The target is a DUF7793 domain-containing protein from Saprospira: MEKELMITPIAKLWQLGPKLLRVEYLPVVTEIEKIDAHFALLTEHFGKELYMLVDIRQVRSANAKARRHIAKNNDVTAAAAIIVNNGPSAIIGNFFLRFDGPPFPAKLFTQEEKALNWLNKQN

The starting antibody Fv, with its heavy and light chains each numbered sequentially: VH: EVQLVQSGAEVKKPGSSVKVSCKASGGIFLYYAFSWVRQAPGQGLEWMGVIIALDGEADYAQKFQGRVTITADESTSTAYMELSSLRSEDTAVYYCARIDLGVIEGEEEYWGQGTLVTVSS VL: NFMLTQPHSVSESPGKTVTISCTRSSGNIGIHWVQWYQQRPGSAPTTVIYRNDKRESGVPDRFSGSIDSSSNSASLTISGLKTEDEADYYCQSVDSSTSDWVFGGGTKLTVL

Modelled complex:
């Protein structure tokens, strides 16, 4: 059930519950200032300790600097379920989790329903 | 069939550089990360850095920042690690590990046979 | 900055079970995935456990991995020990602040 649509510089957002967001990243995520603005907006509107259903299937470009910046500066996330398909999004997602090392539990899924189920068990 | 073959052993003098190759056959090269790990004689494993073949971006361990360069060449399906300003403590076996980033379940990680680099005067 | 501490050596008889511990000095062991590597004498390492408790392809089901949040540690358990299990075993995790891979010091397993 979608509650609302909000657009940040790098993503479309839906609020699925008080602390549960669906986040669909835009195709190009490379600019540090946009990433910082995104997390500032999340903090302002939703606070911290958020459970994130993150769809990266449309991401085509997210350079190493941007990925590391997200991993080091995402202080709002309690857990993330990351939705990928076979191709660039799976590669980006696996690299992010294995090497960028975000400071919260996260897991990749190809099916949104399974991602949501896992994420609900983290809460 | 997946094979990960590294270049042969080298003997180097202090102050010089070494470039080790790691040729990956089989699979889709752009799906891989190549991680470099070394092991000094009688010691444990030490991580040096990684490259993602998809965009050619490399990350380096803090200890090696400024001395190591990791690259990948899709046309030859080969990753490279170059270590400069060699010292005697750089004597080690250097391993590449190929990590398949395109696999959601199951992390297919294969290690090369290792390349002995001896640094002596 | 953190360390992964493993016992220097463990030994056990064929057919028995051994557990190798990997204790994280700071930060929560449960946040970042722990991998386990096996290295037989004279050979390259091979991955046996990834993502805490998943066996790599071709690894027998007598190898298992686990996480214990209360002791801030990971464990590799090998049941039904065989002489070919004699090797060095390393755990590995990630430092959130640097993104560096950190290896434990290694554990020599002897099968008597």
């Amino acid at each position: 059930m979608e509650k609302e649509l909000m657009i940040t510089p790098i993503a479309k957002l839906w609020q699925l519950g008080p602390k549960l967001l669906r986040v669909e990243y835009l195709p190009v995520v490379t600019e540090i200032e946009k990433i910082d603005a995104h997390f500032a907006l999340l903090t302002e509107h939703f606070g911290k300790e958020l459970y994130m259903l993150v769809d990266i299937r449309q991401v085509r470009s997210a350079n190493a600097k941007a990925r590391r910046h997200i991993a080091k500066n995402n202080d709002v996330t309690a857990a993330a379920a990351i939705i990928v398909n076979n191709g660039p999004s799976a590669i980006i997602g696996n690299f992010f989790l294995r090497f960028d090392g975000p400071p919260f539990p996260a897991k990749l899924f190809t099916q949104e329903e399974k991602a949501l189920n896992w994420l609900n068990k983290q809460n | 069939e997946v094979q990960l073959v590294q270049s042969g052993a080298e003997v180097k003098k202090p102050g010089s550089s070494v470039k080790v190759s790691c040729k990956a056959s089989g699979g889709i090269f752009l799906y891989y990360a190549f991680s470099w790990v070394r092991q000094a004689p009688g010691q444990g494993l030490e991580w040096m850095g990684v490259i993602i073949a998809l965009d050619g971006e490399a990350d380096y361990a803090q200890k090696f920042q400024g001395r190591v360069t990791i690259t990948a060449d899709e046309s030859t399906s080969t990753a490279y690690m170059e270590l400069s300003s060699l010292r005697s403590e750089d004597t080690a076996v250097y391993y590449c590990a190929r990590i398949d980033l395109g696999v959601i379940e199951g992390e297919e990680e294969y290690w090369g046979q290792g390349t002995l680099v001896t640094v002596s005067s | 900055n953190f360390m992964l501490t493993q016992p220097h050596s463990v030994s056990e008889s064929p057919g028995k079970t051994v557990t190798i511990s990997c204790t994280r000095s700071s930060g929560n062991i449960g946040i970042h995935w722990v991998q386990w590597y096996q290295q037989r004498p004279g050979s390259a390492p091979t991955t046996v456990i990834y993502r805490n408790d998943k066996r790599e392809s071709g690894v027998p089901d007598r190898f298992s991995g686990s996480i214990d949040s209360s002791s801030n540690s990971a464990s590799l358990t090998i049941s039904g020990l065989k002489t070919e299990d004699e090797a060095d075993y390393y755990c590995q995790s990630v430092d959130s602040s640097t993104s560096d891979w950190v290896f434990g010091g290694g554990t020599k397993l002897t099968v008597l």

None of these designs was made or assayed, so all structures and effects on binding are predictions.

## Mutant 1: heavy L54E

Heavy L54E, in CDR-H2, was predicted to bind worse than the starting design, which remained the parent. The leucine had rested against I91 on a target helix, whereas the glutamate could not be placed reliably. A charged group is costly to pull out of water, and a hydrocarbon neighbour like isoleucine probably offered little in return.

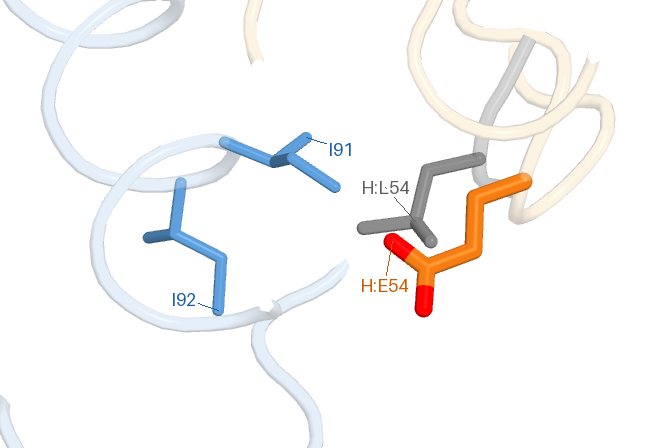
Heavy L54E beside target I91 and I92, with the old side chain in gray, the new one in orange and target residues in blue. Only one of the repeated predictions is pictured each time, with dashes for its possible hydrogen bonds; some don't hold up in repeat predictions, and the text doesn't count them.

## Mutant 2: light W101Q

The CDR-L3 swap light W101Q was expected to enhance affinity greatly, and this mutant became the parent. Tryptophan had lain against target R98 and F99. Glutamine gave up the R98 contact but stayed against F99 and hydrogen-bonded to its backbone. Elsewhere, heavy L54 reached target I92, heavy I104 reached target T110, and light H32 bonded to the backbone of target G101, although heavy A33 lost target F99. A slimmer, polar side chain may have let both chains settle more comfortably.

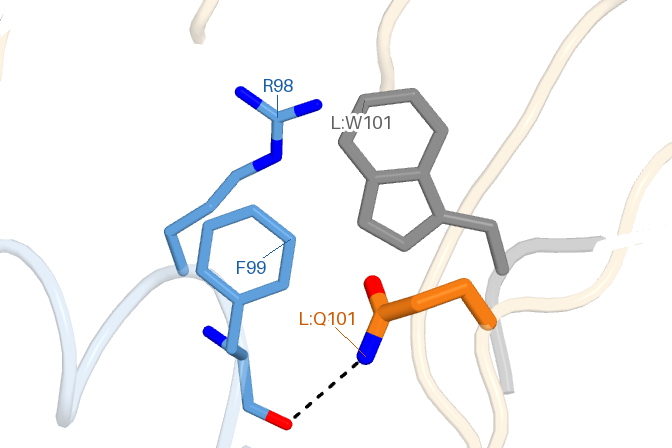
Light W101Q with target R98 and F99.

## Mutant 3: heavy L101Y/light S97D

Together, heavy L101Y/light S97D were predicted to reduce affinity and were dropped. In CDR-H3, tyrosine kept the leucine's contacts with target I91, N94 and F95 but lost its backbone hydrogen bond to N94. Heavy L54 also parted from target I91. Light position 97, in CDR-L3, only grazed target K72 before and after. The larger ring may have disturbed the fit along the helix, but neither swap was tried alone.

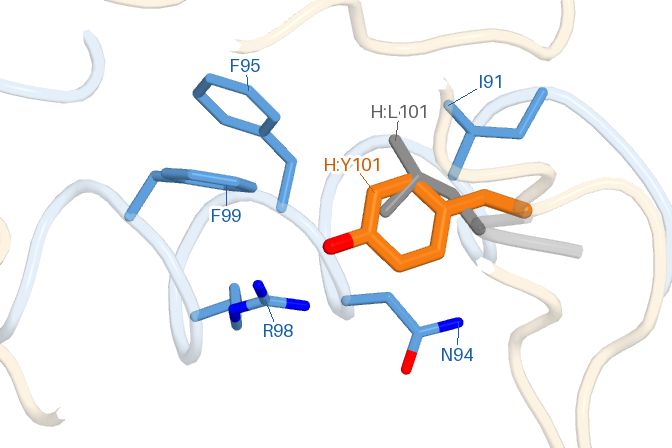
Heavy L101Y among target I91, N94, F95, R98 and F99.

## Mutant 4: light V94W

With light V94W in CDR-L3, the design was predicted to bind worse, so the parent stood. Tryptophan retained the valine's contact with target G101 and added a hydrogen bond to its backbone. However, light H32 lost its own bond to that backbone, light W33 lost target R98, and heavy L54 lost target I92. Making room for the indole apparently cost more than its new bond supplied.

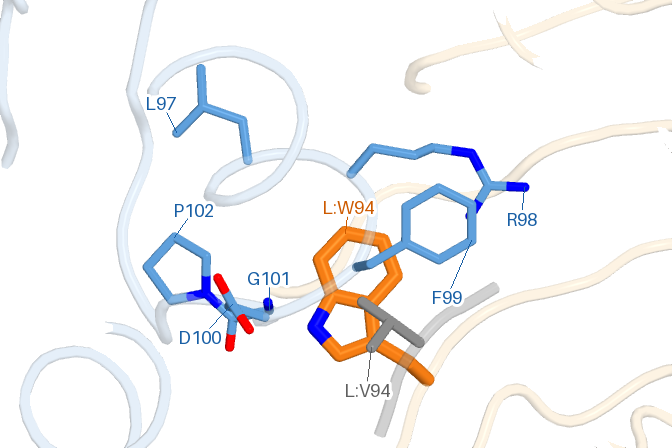
Light V94W alongside target residues L97 through P102.

## Mutant 5: heavy I52L

Heavy I52L, in CDR-H2, was predicted to bind better and was carried forward. Isoleucine had touched target I91 and F95. Leucine touched only F95, while nearby heavy E57 gained a hydrogen bond to the backbone of target A64. These side chains are the same size but branch at different carbons, so shape probably mattered, perhaps by letting the loop sit more favorably.

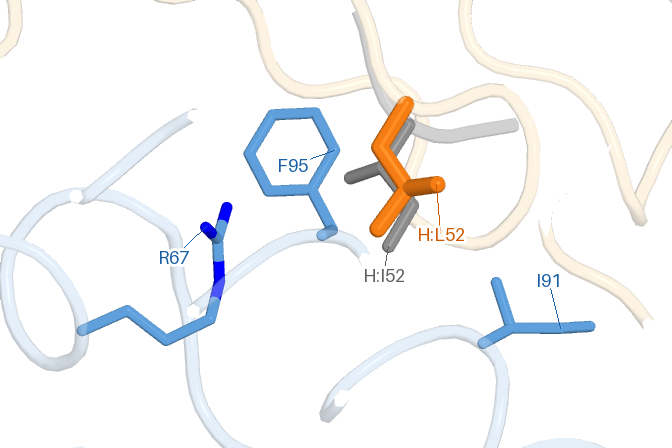
Heavy I52L with target R67, I91 and F95.

## Mutant 6: heavy L54Y/light Q101F

The pair heavy L54Y/light Q101F was expected to reduce affinity and was not kept. Tyrosine preserved the leucine's contacts with target P88 and I91 and bonded to the backbone of target R60, but lost I92. Phenylalanine met target R98 and F99, as tryptophan once had, without the glutamine's bond to the F99 backbone. Heavy E57 also lost its bond to target A64. Either ring, or both, may have been too bulky.

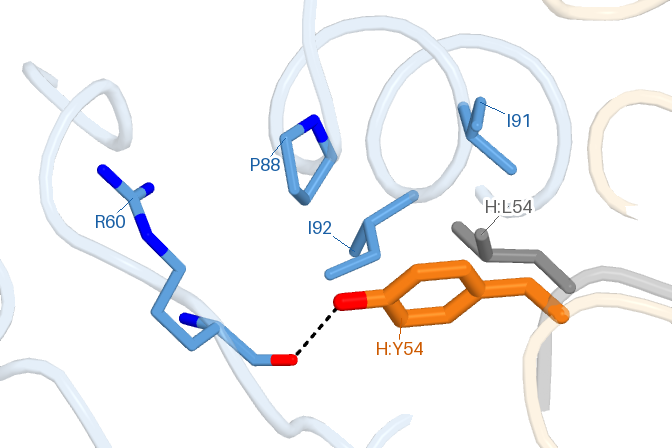
Heavy L54Y near target R60, P88, I91 and I92.

## Mutant 7: heavy L52W

Heavy L52W was predicted to bind far worse than the parent and was discarded. Where leucine had touched only target F95, tryptophan also reached R67, I91 and I92. Meanwhile, heavy L54 lost target I91 and I92, and heavy E57 lost its bond to target A64. The large ring seems to have displaced its neighbours, illustrating how one residue can gain contacts at the expense of its loop.

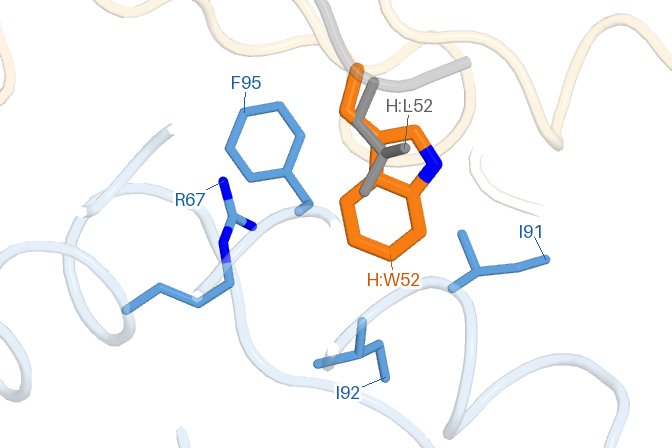
Heavy L52W among target R67, I91, I92 and F95.

## Mutant 8: heavy Y31S/V103D

Combining heavy Y31S/V103D was expected to enhance affinity, and both swaps entered the parent. In CDR-H1, serine touched target I91 as tyrosine had. In CDR-H3, aspartate kept the valine's hydrogen bond to target N94, which used the binder's backbone. Heavy I104 exchanged a contact with target A90 for one with F109. These modest shifts did not clearly explain the gain, and neither swap could be credited separately.

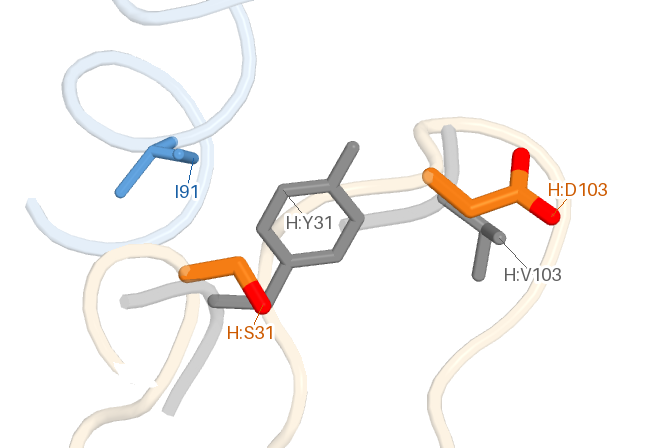
Heavy Y31S/V103D with target I91.

## Mutant 9: light H32M

Predicted binding was essentially unchanged by light H32M in CDR-L1, and the parent kept histidine. Methionine still lay against target G101 but could not reproduce the histidine's hydrogen bonds to the backbone of G101 and P102. Light Q101 gained a bond to target R98. That may have compensated, or the original bonds may have been worth little more than bonds to water.

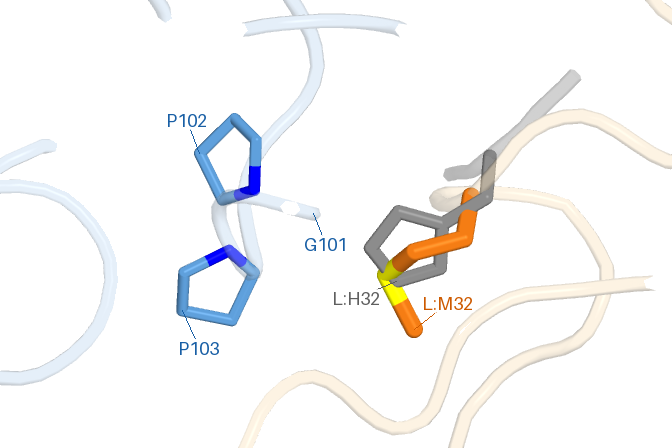
Light H32M beside target G101, P102 and P103.

## Mutant 10: heavy D55P/E57Y

The CDR-H2 mutant heavy D55P/E57Y was predicted to bind worse and was set aside. Proline removed the aspartate's salt bridge to target R67 and found no lasting partner. Tyrosine stayed against target A64 but lost the glutamate's bond to that backbone and its contact with target N63. Heavy L54 also came away from target P88, I91 and I92. Lost polar interactions and a loop constrained by proline were both plausible causes.

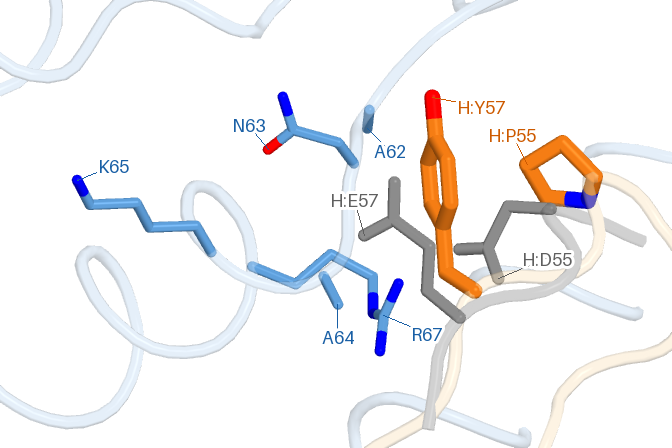
Heavy D55P/E57Y with target A62, N63, A64, K65 and R67.

## Mutant 11: light Q35Y

The framework swap light Q35Y was expected to leave affinity about the same and was not adopted. Tyrosine lay against target R98 just as glutamine had. Heavy I99 gained contact with that arginine while light W33 lost it, suggesting an even trade. Light Q101 also lost its bond to the backbone of target F99, without evident cost.

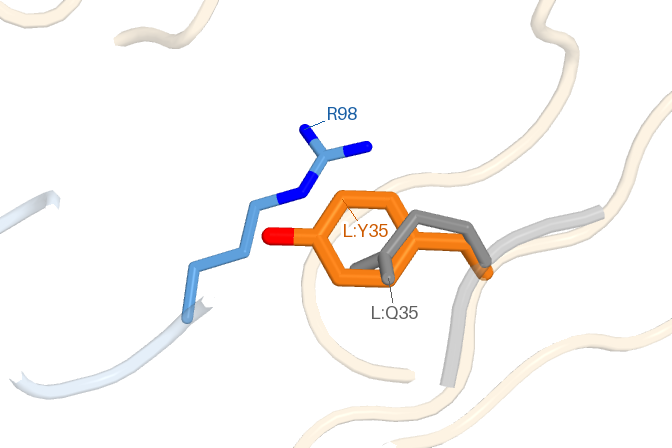
Light Q35Y next to target R98.

## Mutant 12: heavy I104W

Heavy I104W, in CDR-H3, was predicted to bind about as well as the parent, which was retained. Tryptophan kept the isoleucine's contacts with target L108 and F109, on a strand, and with adjacent T110. It added contact with target V84 and a backbone hydrogen bond to target N86. This site evidently had room for a large ring, though the extra contacts brought no clear benefit.

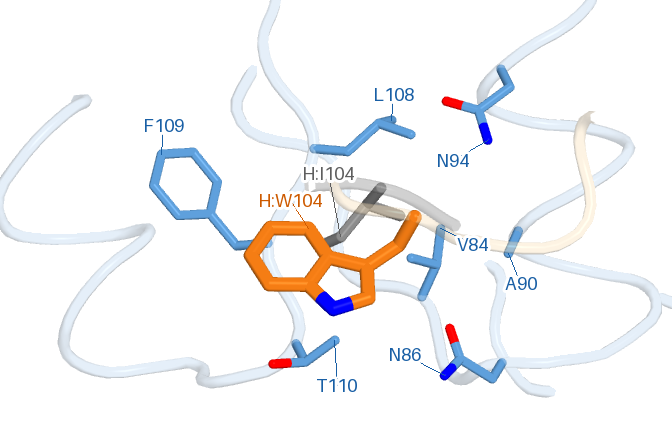
Heavy I104W with target residues including V84, N86, L108, F109 and T110.

## Mutant 13: light Q35D

Light Q35D made little difference to predicted affinity, so glutamine stayed. Aspartate turned a simple contact with target R98 into a salt bridge. That arginine was already paired with heavy E107 and E109, so another carboxylate may have added only enough attraction to offset the cost of shedding its water.

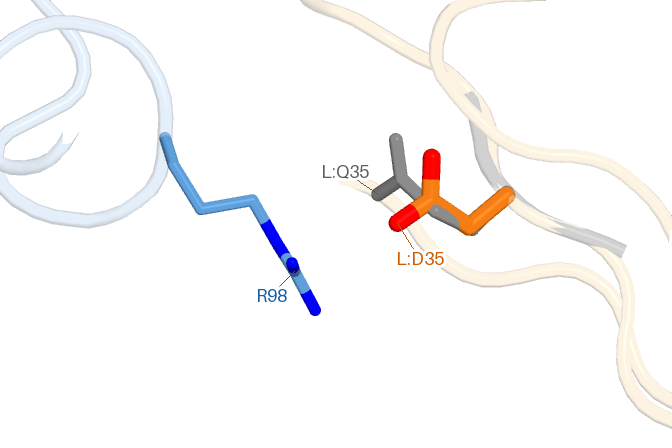
Light Q35D with target R98.

## Mutant 14: heavy L52Y

Heavy L52Y was expected to reduce affinity, and leucine remained in the parent. Tyrosine reached beyond target F95 to R67, I91 and I92, and hydrogen-bonded to the I92 backbone. Heavy L54, however, lost target P88, I91 and I92. The resemblance to heavy L52W supported the inference that a large ring here crowds its neighbour off the helix.

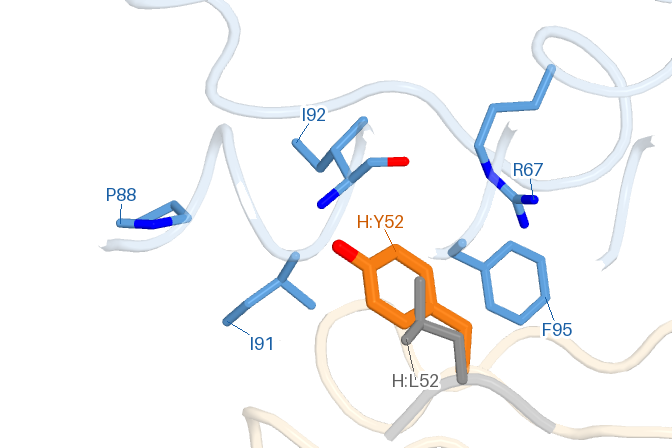
Heavy L52Y among target R67, P88, I91, I92 and F95.

## Mutant 15: heavy D59V

With heavy D59V in CDR-H2, predicted binding held level, and the swap was not kept. Aspartate had formed a salt bridge with target R68 but also sat near the negative charge of target D100. Valine simply rested against R68. Removing an attraction and a repulsion together may have left the balance unchanged.

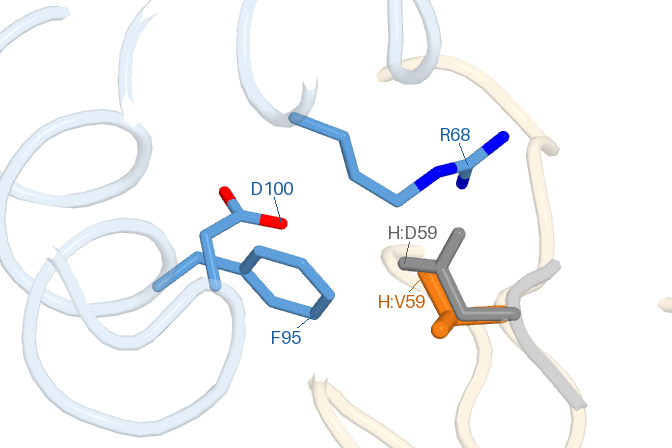
Heavy D59V with target R68, F95 and D100.

## Mutant 16: heavy G102N/light Q101E

Heavy G102N/light Q101E was predicted to bind much like the parent and did not replace it. In CDR-H3, glycine had only brushed target A90 and I91, and asparagine brushed these and G87. Glutamate stayed against target F99 but lost the glutamine's bond to its backbone. Unless the swaps offset each other, this suggested that shedding aromatic bulk at light position 101 mattered more than that bond.

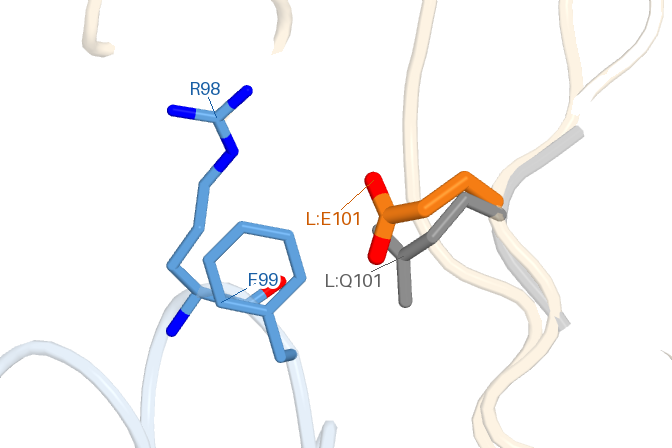
Light Q101E beside target R98 and F99.

## Mutant 17: heavy I104W/light S97V

No appreciable change in affinity was expected from heavy I104W/light S97V, and the parent stood. Tryptophan again added target V84 to the isoleucine's contacts with L108, F109 and T110. Valine, like serine, scarcely reached target K72. Since heavy I104W alone had also been neutral, the light-chain swap probably contributed little.

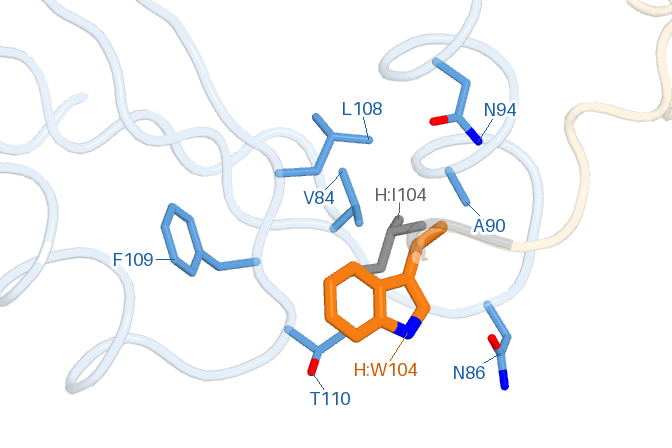
Heavy I104W with target V84, N86, A90, N94 and L108 through T110.

## What the predictions favor

The best design overall was mutant 8, which carried heavy Y31S/I52L/V103D and light W101Q and was predicted to bind far better than the start.

Its sequence: VH: EVQLVQSGAEVKKPGSSVKVSCKASGGIFLSYAFSWVRQAPGQGLEWMGVILALDGEADYAQKFQGRVTITADESTSTAYMELSSLRSEDTAVYYCARIDLGDIEGEEEYWGQGTLVTVSS VL: NFMLTQPHSVSESPGKTVTISCTRSSGNIGIHWVQWYQQRPGSAPTTVIYRNDKRESGVPDRFSGSIDSSSNSASLTISGLKTEDEADYYCQSVDSSTSDQVFGGGTKLTVL

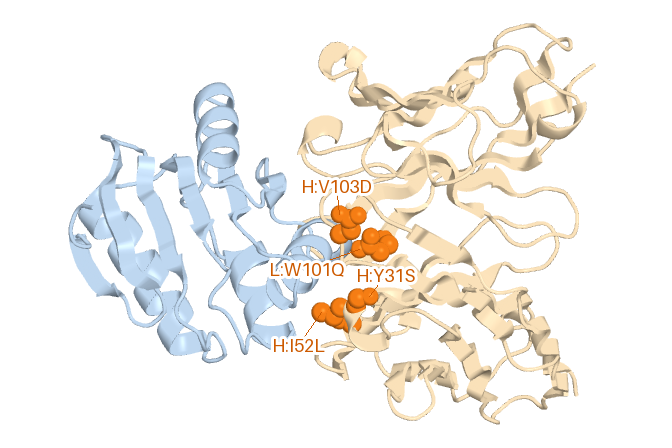
The whole final complex, with the target in pale blue, the binder in pale orange and side chains that differ from the start as orange spheres.

The predictions favor medium-sized aliphatic side chains against the hydrophobic target surface formed by I91, I92, F95 and F99. Leucines at heavy positions 52, 54 and 101 covered it, helped by heavy A33 and V50. Heavy L54 was especially telling, because every mutant predicted to bind worse lost a reliable contact between that position and target I91 or I92. Beside target F99, light position 101 did best with a slim polar residue such as glutamine. Heavy S31 and D103 were favored as a pair.

Around this patch, the modelled interface matched target arginines with acidic residues: heavy D55 with R67, heavy D59 with R68, and heavy E107 and E109 with R98. Heavy D59 could be replaced by valine, while those glutamates were never varied. Hydrogen bonds joined heavy E57 to the backbone of target A64, and the CDR-H3 backbone to target N94. Heavy position 104 accepted either isoleucine or tryptophan, and light positions 32 and 35 tolerated the swaps tried.

The predictions argue against large aromatics at heavy position 52, tryptophan at light positions 94 and 101, and a negative charge at heavy position 54. Less directly, paired swaps warn against tyrosine at heavy positions 54 and 101 and against replacing heavy D55 and E57 together. Above all, they favor side chains that fit without pushing their neighbours off the target.